# Redesigning a minibinder against a YwqK family antitoxin

The target is a toxin-antitoxin system YwqK family antitoxin from Flavobacteriales.

Target sequence: MTKYLFIFSILLMAFSCQQNHSSKTEDKTAKELTVQDSKSKIDSTNVQNIYISNKKAYHKKDSILFSGVVTIWFENGGLRETNAYEKGILDGPRRLWHKNGNLFQEGTYKDGQIIGLRRVWHKNGVLSDEGFYVNGVLNGSRKSWYENGNIRRELTYSNGKVEGLVKKYNEEGKLIEEKTYVNGKLSI

Starting binder: MEDIEINPNLIINYIRFREKEKKLGKKTKDGFKEYSAKSEDGKYLIIFKVKKEGDRYIIHIVIKKL

Predicted starting complex, target first:
Amino acid sequence: MTKYLFIFSILLMAFSCQQNHSSKTEDKTAKELTVQDSKSKIDSTNVQNIYISNKKAYHKKDSILFSGVVTIWFENGGLRETNAYEKGILDGPRRLWHKNGNLFQEGTYKDGQIIGLRRVWHKNGVLSDEGFYVNGVLNGSRKSWYENGNIRRELTYSNGKVEGLVKKYNEEGKLIEEKTYVNGKLSI
Amino acid sequence: MEDIEINPNLIINYIRFREKEKKLGKKTKDGFKEYSAKSEDGKYLIIFKVKKEGDRYIIHIVIKKL
């Protein structure tokens, strides 16, 4: 359950990056790195594991569930993602950025499930994909686009299954395929 | 970069432990407290700043490859 919250989060790597400091000259990283890291390995397979710290420092009975916003930055100082949580579960807006600073994904969660409109963008800033979700399941319009901004595909989902007309276009914007689906299966 | 799992529940309870032990992170000028740790494999430095606002928290994370 806890791992489910992060499954759809991270696809992009953050590489070459300068640390831009908040209080400048946090260049004393050597001091911070030598502060009492536990030599114990932490097993991440259950909820009592503490990834950052010695696991014997905590007990599950004293734990609380996080509510608030987590912001993650690329090493180059650009925004990477923002995630809203309520009582330990994704709830509210979620955004991700490409390393170049352009928006990558945007959606809204309720009780850990994506709801409403979800958008994805190509690295060049052009919309790539758009889908409508009800309780984590595609239910409504879905469209995708080429990097040149021309429509690539449009279709409709009903409770997670393709329903009705599916149109596919080439990069020049011409319709090249049109098929009808019923309950997720191709129909005549 | 996807090898690092970010679990805010673990982070906040680590902070609460540090507070109980009176081992607070360094205060920043914008009102956060800063903590850092290496990943288990030693390949990453995780810097996280935490600020409490009522019963809620704001967490800022930078992950640096070492």
């Amino acid at each position: 359950m806890t791992k489910y919250l992060f499954i759809f989060s991270i696809l992009l790597m953050a590489f070459s990056c300068q640390q831009n400091h908040s209080s400048k000259t946090e260049d004393k990283t050597a001091k911070e790195l030598t502060v009492q890291d536990s030599k114990s390995k932490i097993d991440s397979t259950n909820v009592q594991n503490i990834y950052i710290s010695n696991k014997k420092a905590y007990h599950k009975k004293d734990s609380i569930l996080f509510s608030g916003v987590v912001t993650i930055w690329f090493e180059n100082g650009g925004l990477r993602e923002t995630n809203a949580y309520e009582k330990g579960i994704l709830d509210g807006p979620r955004r991700l950025w490409h390393k170049n600073g352009n928006l990558f994904q945007e959606g809204t969660y309720k009780d850990g499930q994506i709801i409403g409109l979800r958008r994805v963008w190509h690295k060049n800033g052009v919309l790539s994909d758009e889908g409508f979700y009800v309780n984590g399941v595609l239910n409504g319009s879905r469209k995708s686009w080429y990097e040149n901004g021309n429509i690539r595909r449009e279709l409709t989902y009903s409770n997670g299954k393709v329903e009705g007309l599916v149109k596919k276009y080439n990069e020049e914007g011409k319709l090249i395929e049109e098929k009808t689906y019923v309950n997720g299966k191709l129909s005549i | 970069m996807e090898d690092i799992e970010i679990n805010p529940n673990l982070i906040i309870n680590y902070i609460r432990f540090r507070e109980k032990e009176k081992k607070l992170g360094k205060k920043t000028k914008d009102g956060f407290k800063e903590y850092s740790a290496k990943s288990e494999d030693g390949k990453y430095l995780i810097i996280f700043k935490v600020k409490k606002e009522g019963d809620r928290y704001i967490i800022h994370i930078v992950i640096k490859k070492l």

Every structure and outcome here is a computer's prediction, and none comes from a laboratory measurement.

1. We begin with two swaps, E5R and F17S. Binder loop residue E5 grazes target K3, while F17, in the binder's helix, rests on target A57. Carrying both, the modelled complex appears about as stable as the start, which remains the current lead. The binder shifts, R5 finds no lasting partner, and S17 hydrogen-bonds to the backbone of target A57, perhaps offsetting the lost ring.

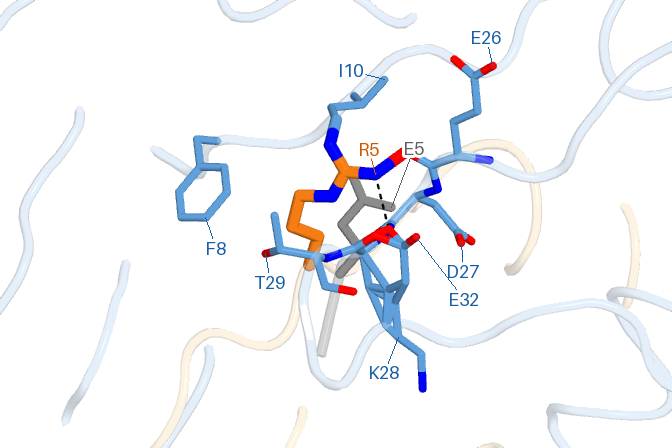
Binder swap E5R, with the old side chain gray, the new one orange, and target residues including E26, D27 and E32 blue. Each close-up shows one of several predicted models, with close polar atoms joined by dashes; the text counts only contacts that most of the models share.

2. This mutant pairs L10V, where the helix brushes target Y51, with I59Y in the binder's fourth strand. I59 lies against target F66 and V70 and shares backbone hydrogen bonds with target V69 and T71. The predicted binding call is a large loss. No reliable arrangement emerges. Tyrosine may be too bulky beside the paired strands, though L10V could contribute.

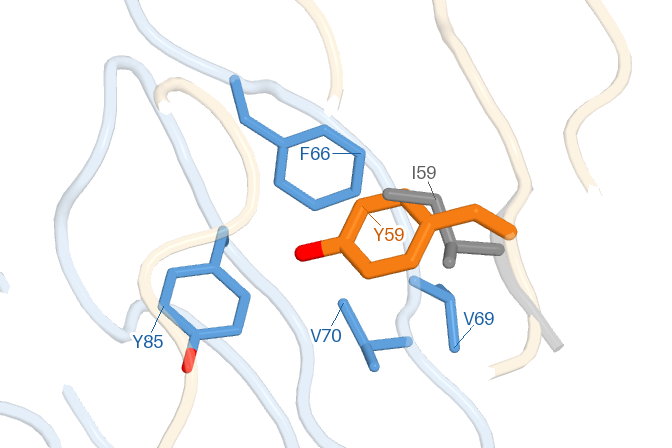
Binder swap I59Y, with target F66, V69, V70 and Y85.

3. Next come three strand swaps, S36K, R56Y and H60V. S36 has no regular partner, R56 touches target S67 and forms a salt bridge with target E86, and H60 skims target T71 and W73. With these on the binder, predicted binding is down against the current lead. The binder's placement is too uncertain for contacts to explain why.

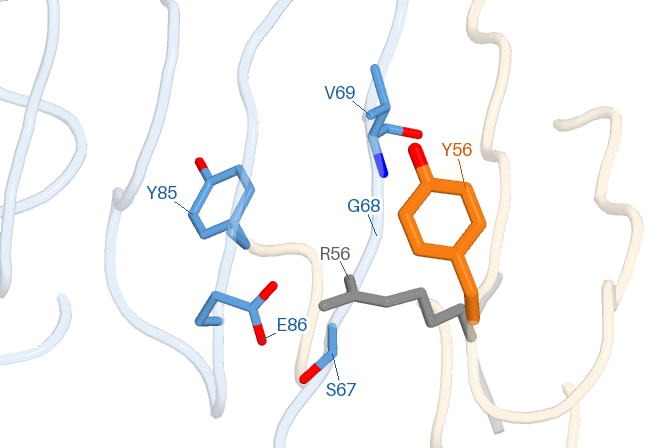
Binder swap R56Y, with target S67, G68 and E86.

4. R56Y returns, again replacing the arginine that bridges to target E86, now with K49N at an unengaged third-strand position. Carrying this pair, the modelled complex appears less stable than the current lead. In a shifted pose, Y56 lies on target S67 and G68, and N49 just reaches target L5. The lost salt bridge may go uncompensated in this combination.

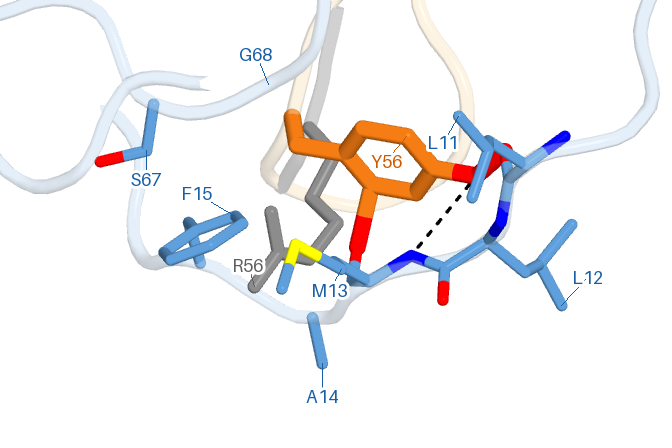
Binder swap R56Y, with target F15, S67 and G68.

5. In the helix we try N9L and R16K. N9 contacts target L65 and hydrogen-bonds to the backbone of target F66, while R16 bonds to the backbone of target D62 and leans on target I64. The computed binding call is a loss, with no dependable pose. Leucine's side chain cannot hydrogen-bond, which is one plausible cause.

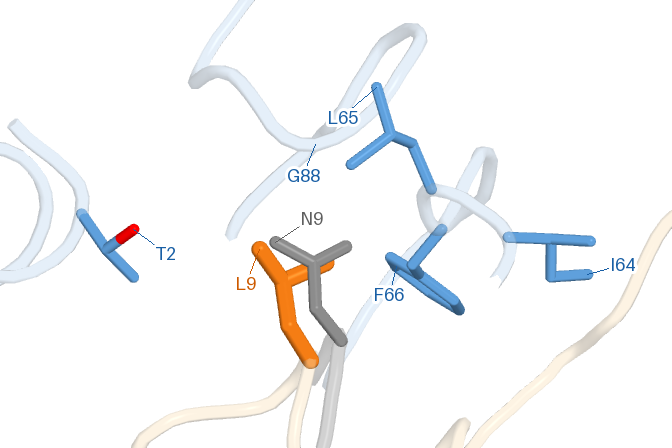
Binder swap N9L, with target I64, L65, F66 and G88.

6. Now take Y14F and I59L. Helix residue Y14 sits against target Y58, and I59 covers target F66 and V70. With these on the binder, predicted binding is up, and this mutant becomes the current lead. The pose adjusts: F14 meets target Y51 and makes a backbone hydrogen bond to target Y58, and binder I4 gains one to target R80. L59 preserves the isoleucine's contacts. Modest reshaping of hydrophobic side chains may improve the fit, but we cannot credit either swap alone.

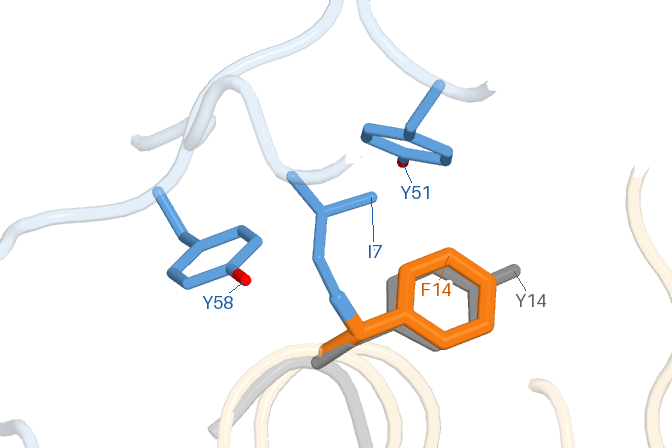
Binder swap Y14F, with target I7, Y51 and Y58.

7. N7H, N9Y and L10K cluster around the start of the helix. N7 has no stable contact, N9 touches target L65 and bonds to the backbones of target F66 and G88, and L10 grazes target I7. Carrying all three, the modelled complex appears far less stable than the current lead. Its geometry is unresolved, but losing the asparagine's hydrogen bonds is again a reasonable suspect.

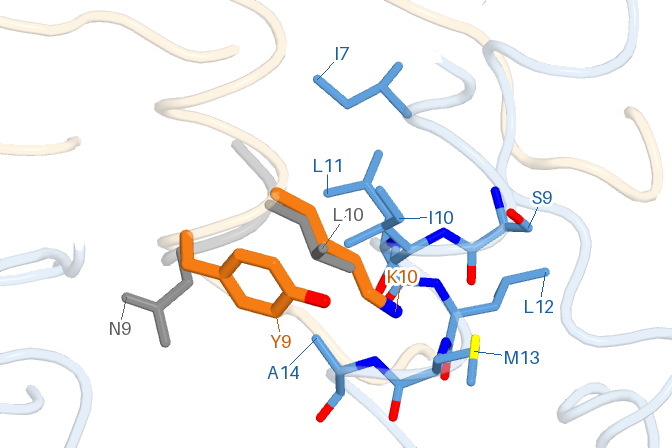
Binder swaps L10K and N9Y, with target I7, S9, I10 and L11.

8. Consider the strand swaps S39T, R56Y and I63P. S39 is unengaged, R56 still meets target S67 and E86, and I63 lightly touches target I72, W73, E75 and R80. The predicted binding call is a gain, so all three enter the current lead. Y56 lies against target I7, S67 and G68 and hydrogen-bonds to target E86, P63 settles on target I72, and T39 brushes target N49 and Y51. As the binder moves, its I58 and I61 pick up target I10 and V70 respectively, while its F14 leaves target Y51. R56Y was in two losing mutants, so its value may depend on its companions, or they may supply the gain.

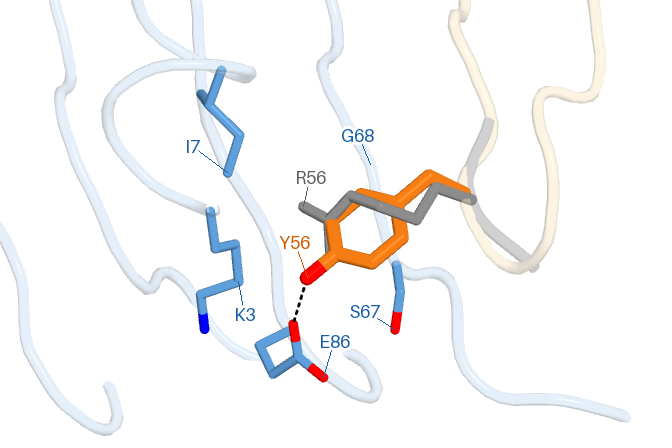
Binder swap R56Y, with target I7, S67, G68 and E86.

9. Two loop swaps follow, I6T and E40D, at residues resting on target I72 and Y51 respectively. With these on the binder, predicted binding is roughly flat, and the current lead stays. T6 still reaches target I72, while D40 moves to target T45 and N46, bonding to the latter's backbone. Binder H60 gains a hydrogen bond to target W73, but binder I4 loses its bond to target R80. Such trades may cancel out.

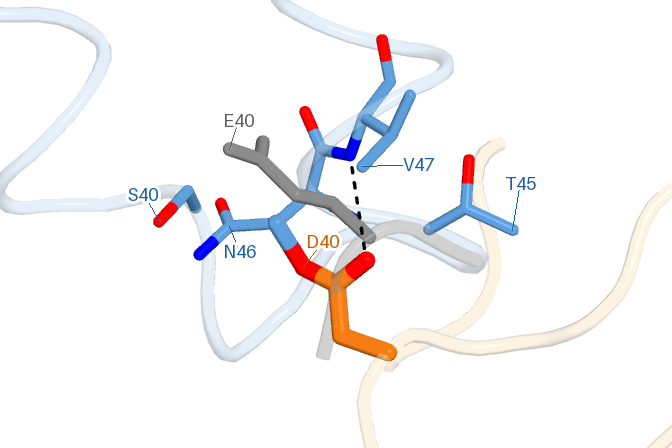
Binder swap E40D, with target T45, N46 and V47.

10. Here we combine D55K and I61V. Loop residue D55 skims target S67, while strand residue I61 touches target V70 and I72 and pairs its backbone with target T71 and W73. Carrying both, the modelled complex appears more stable, making this the current lead. K55 remains peripheral, and V61 gives up target V70 but keeps the rest. In the shifted pose, binder H60 rests on target T71 and hydrogen-bonds to target W73. The smaller valine may let the strands settle together, although the charge reversal could matter too.

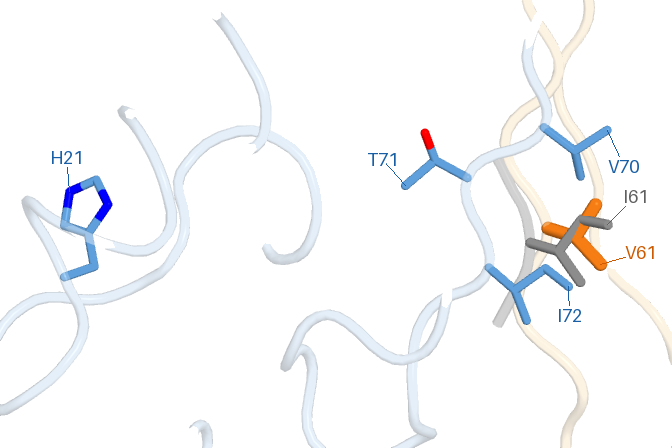
Binder swap I61V, with target V70, T71 and I72.

11. This mutant carries F17V in the helix and E34W and K49L in the strands. F17 now grazes target H59, E34 brushes target L33 and Q36, and K49 lies against target L33. The computed binding call is a large loss. No trustworthy pose results, and those sparse earlier contacts do not explain the size of the drop.

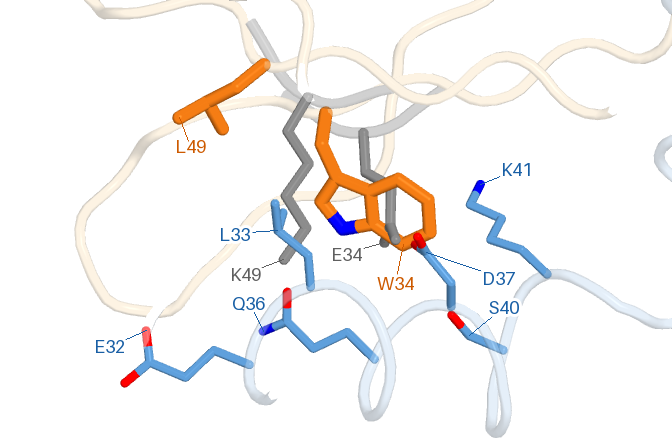
Binder swaps E34W and K49L, with target L33, Q36 and D37.

12. We turn to I6L and I47N. I6 contacts target I72, and I47, in the third strand, contacts target D37. With these on the binder, predicted binding is down. L6 retains its partner, but N47 has none, and new contacts from binder L10 and N13 to target Y58 and I64 apparently do not compensate. Asparagine may remove useful packing or suit the strand less well than isoleucine.

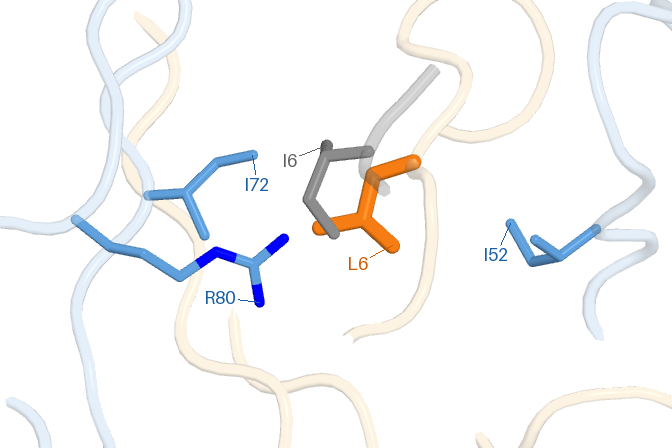
Binder swap I6L, with target I52, I72 and R80.

13. Next are D3V and F14K. Loop residue D3 lies against target R80, and F14 now rests on target I50. Carrying these swaps, the modelled complex appears far less stable than the current lead. The binder adopts a different pose, with neither new residue holding a contact. Removing an acid beside arginine and putting a charge beside isoleucine could both be costly.

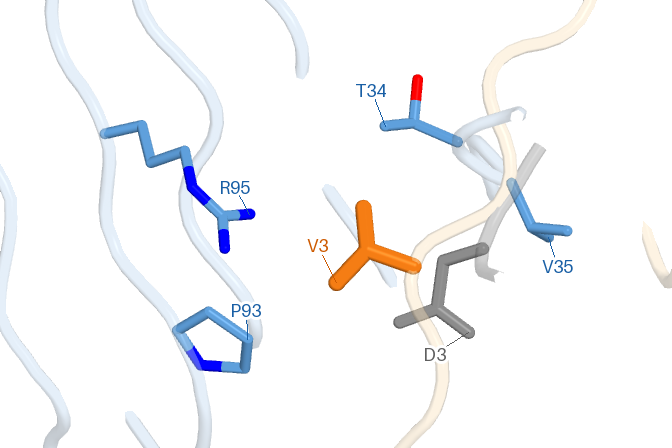
Binder swap D3V, with target T34, V35, P93 and R95.

14. Now we pair I4Y with F17K. Loop residue I4 makes its backbone hydrogen bond to target R80, and F17 only skims target H59. The predicted binding call is a large loss, and the binder cannot be placed reliably. Tyrosine might disturb the loop's approach to target R80, but we cannot separate its effect from the lysine's.

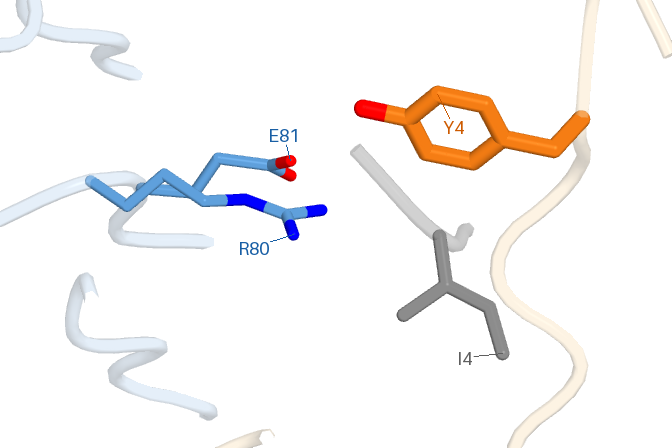
Binder swap I4Y, with target R80 and E81.

15. Take I4E, E5S and L59F together. I4 bonds to target R80, E5 grazes it, and L59 covers target F66 and V70. With these on the binder, predicted binding is sharply down. The pose shifts, E4 only brushes target R80, and S5 is unengaged. F59 keeps the packing and strand pairing, so the cause may be the lost loop bond, strain from the larger ring, or both.

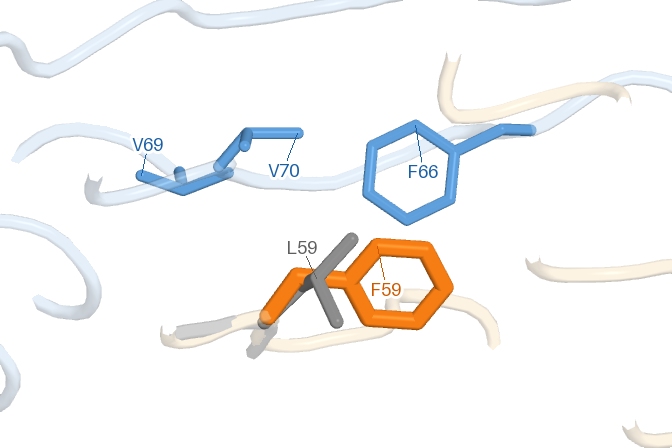
Binder swap L59F, with target F66, V69 and V70.

16. This mutant combines R16N and H60Y. R16 bonds to the backbone of target D62 and touches target I64, while H60 rests on target T71 and W73, hydrogen-bonding to the latter. Carrying both, the modelled complex appears about as stable as the current lead, so neither is kept. N16 retains only the backbone bond. Y60 keeps the packing without the hydrogen bond and adds target T29, while binder V62 gains target L33. The added packing may balance the losses.

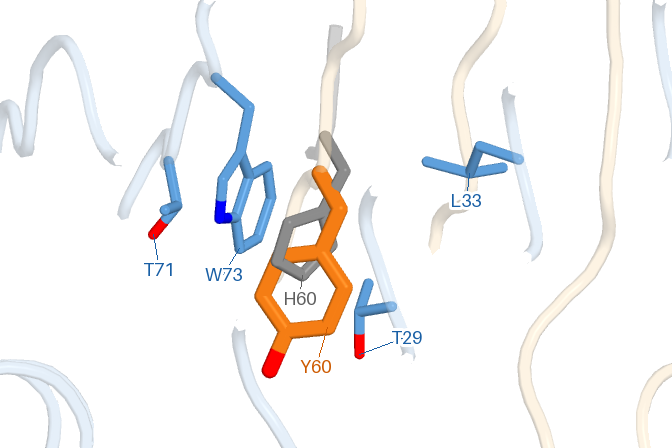
Binder swap H60Y, with target T29, L33, T71 and W73.

The best design is mutant 10, which carries Y14F, S39T, D55K, R56Y, I59L, I61V and I63P. Its interface is confidently modelled, and it is predicted to bind far better than the start.

Final binder: MEDIEINPNLIINFIRFREKEKKLGKKTKDGFKEYSAKTEDGKYLIIFKVKKEGKYYILHVVPKKL

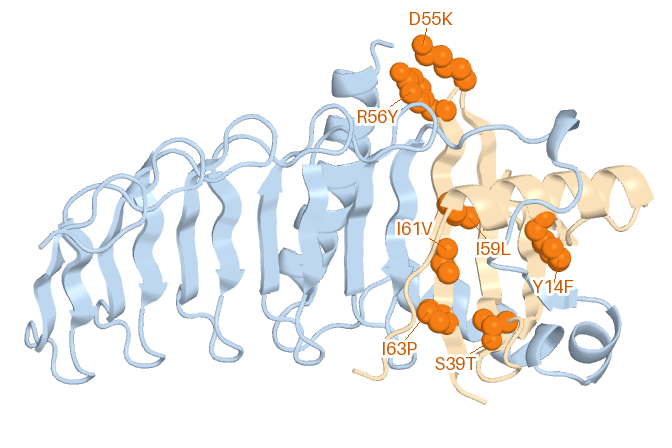
The whole final complex, with the target pale blue, the binder pale orange, and side chains that differ from the start as orange spheres.

So what does this target want? The predictions favor a binder strand whose positions 57, 59 and 61 pair with the target backbone from S67 to W73. They favor aliphatic side chains there, with leucine at 59 over target F66 and V70, and valine at 61 beside target I72. Tyrosine at 56 and proline at 63 suit this strand in the combination tried, and position 60 accommodates histidine or tyrosine against target W73.

In the binder's helix, the predictions favor hydrophobic P8 and I12 against target F66, phenylalanine at 14 against target I50, and side chains at 9, 13 and 16 that hydrogen-bond to the target backbone. Binder D3 and I4 are best retained beside target R80.

They disfavor aromatic rings at binder position 59, replacing N9 or I4, lysine at 14 and asparagine at 47. Each warning is an inference, because those swaps always came with others.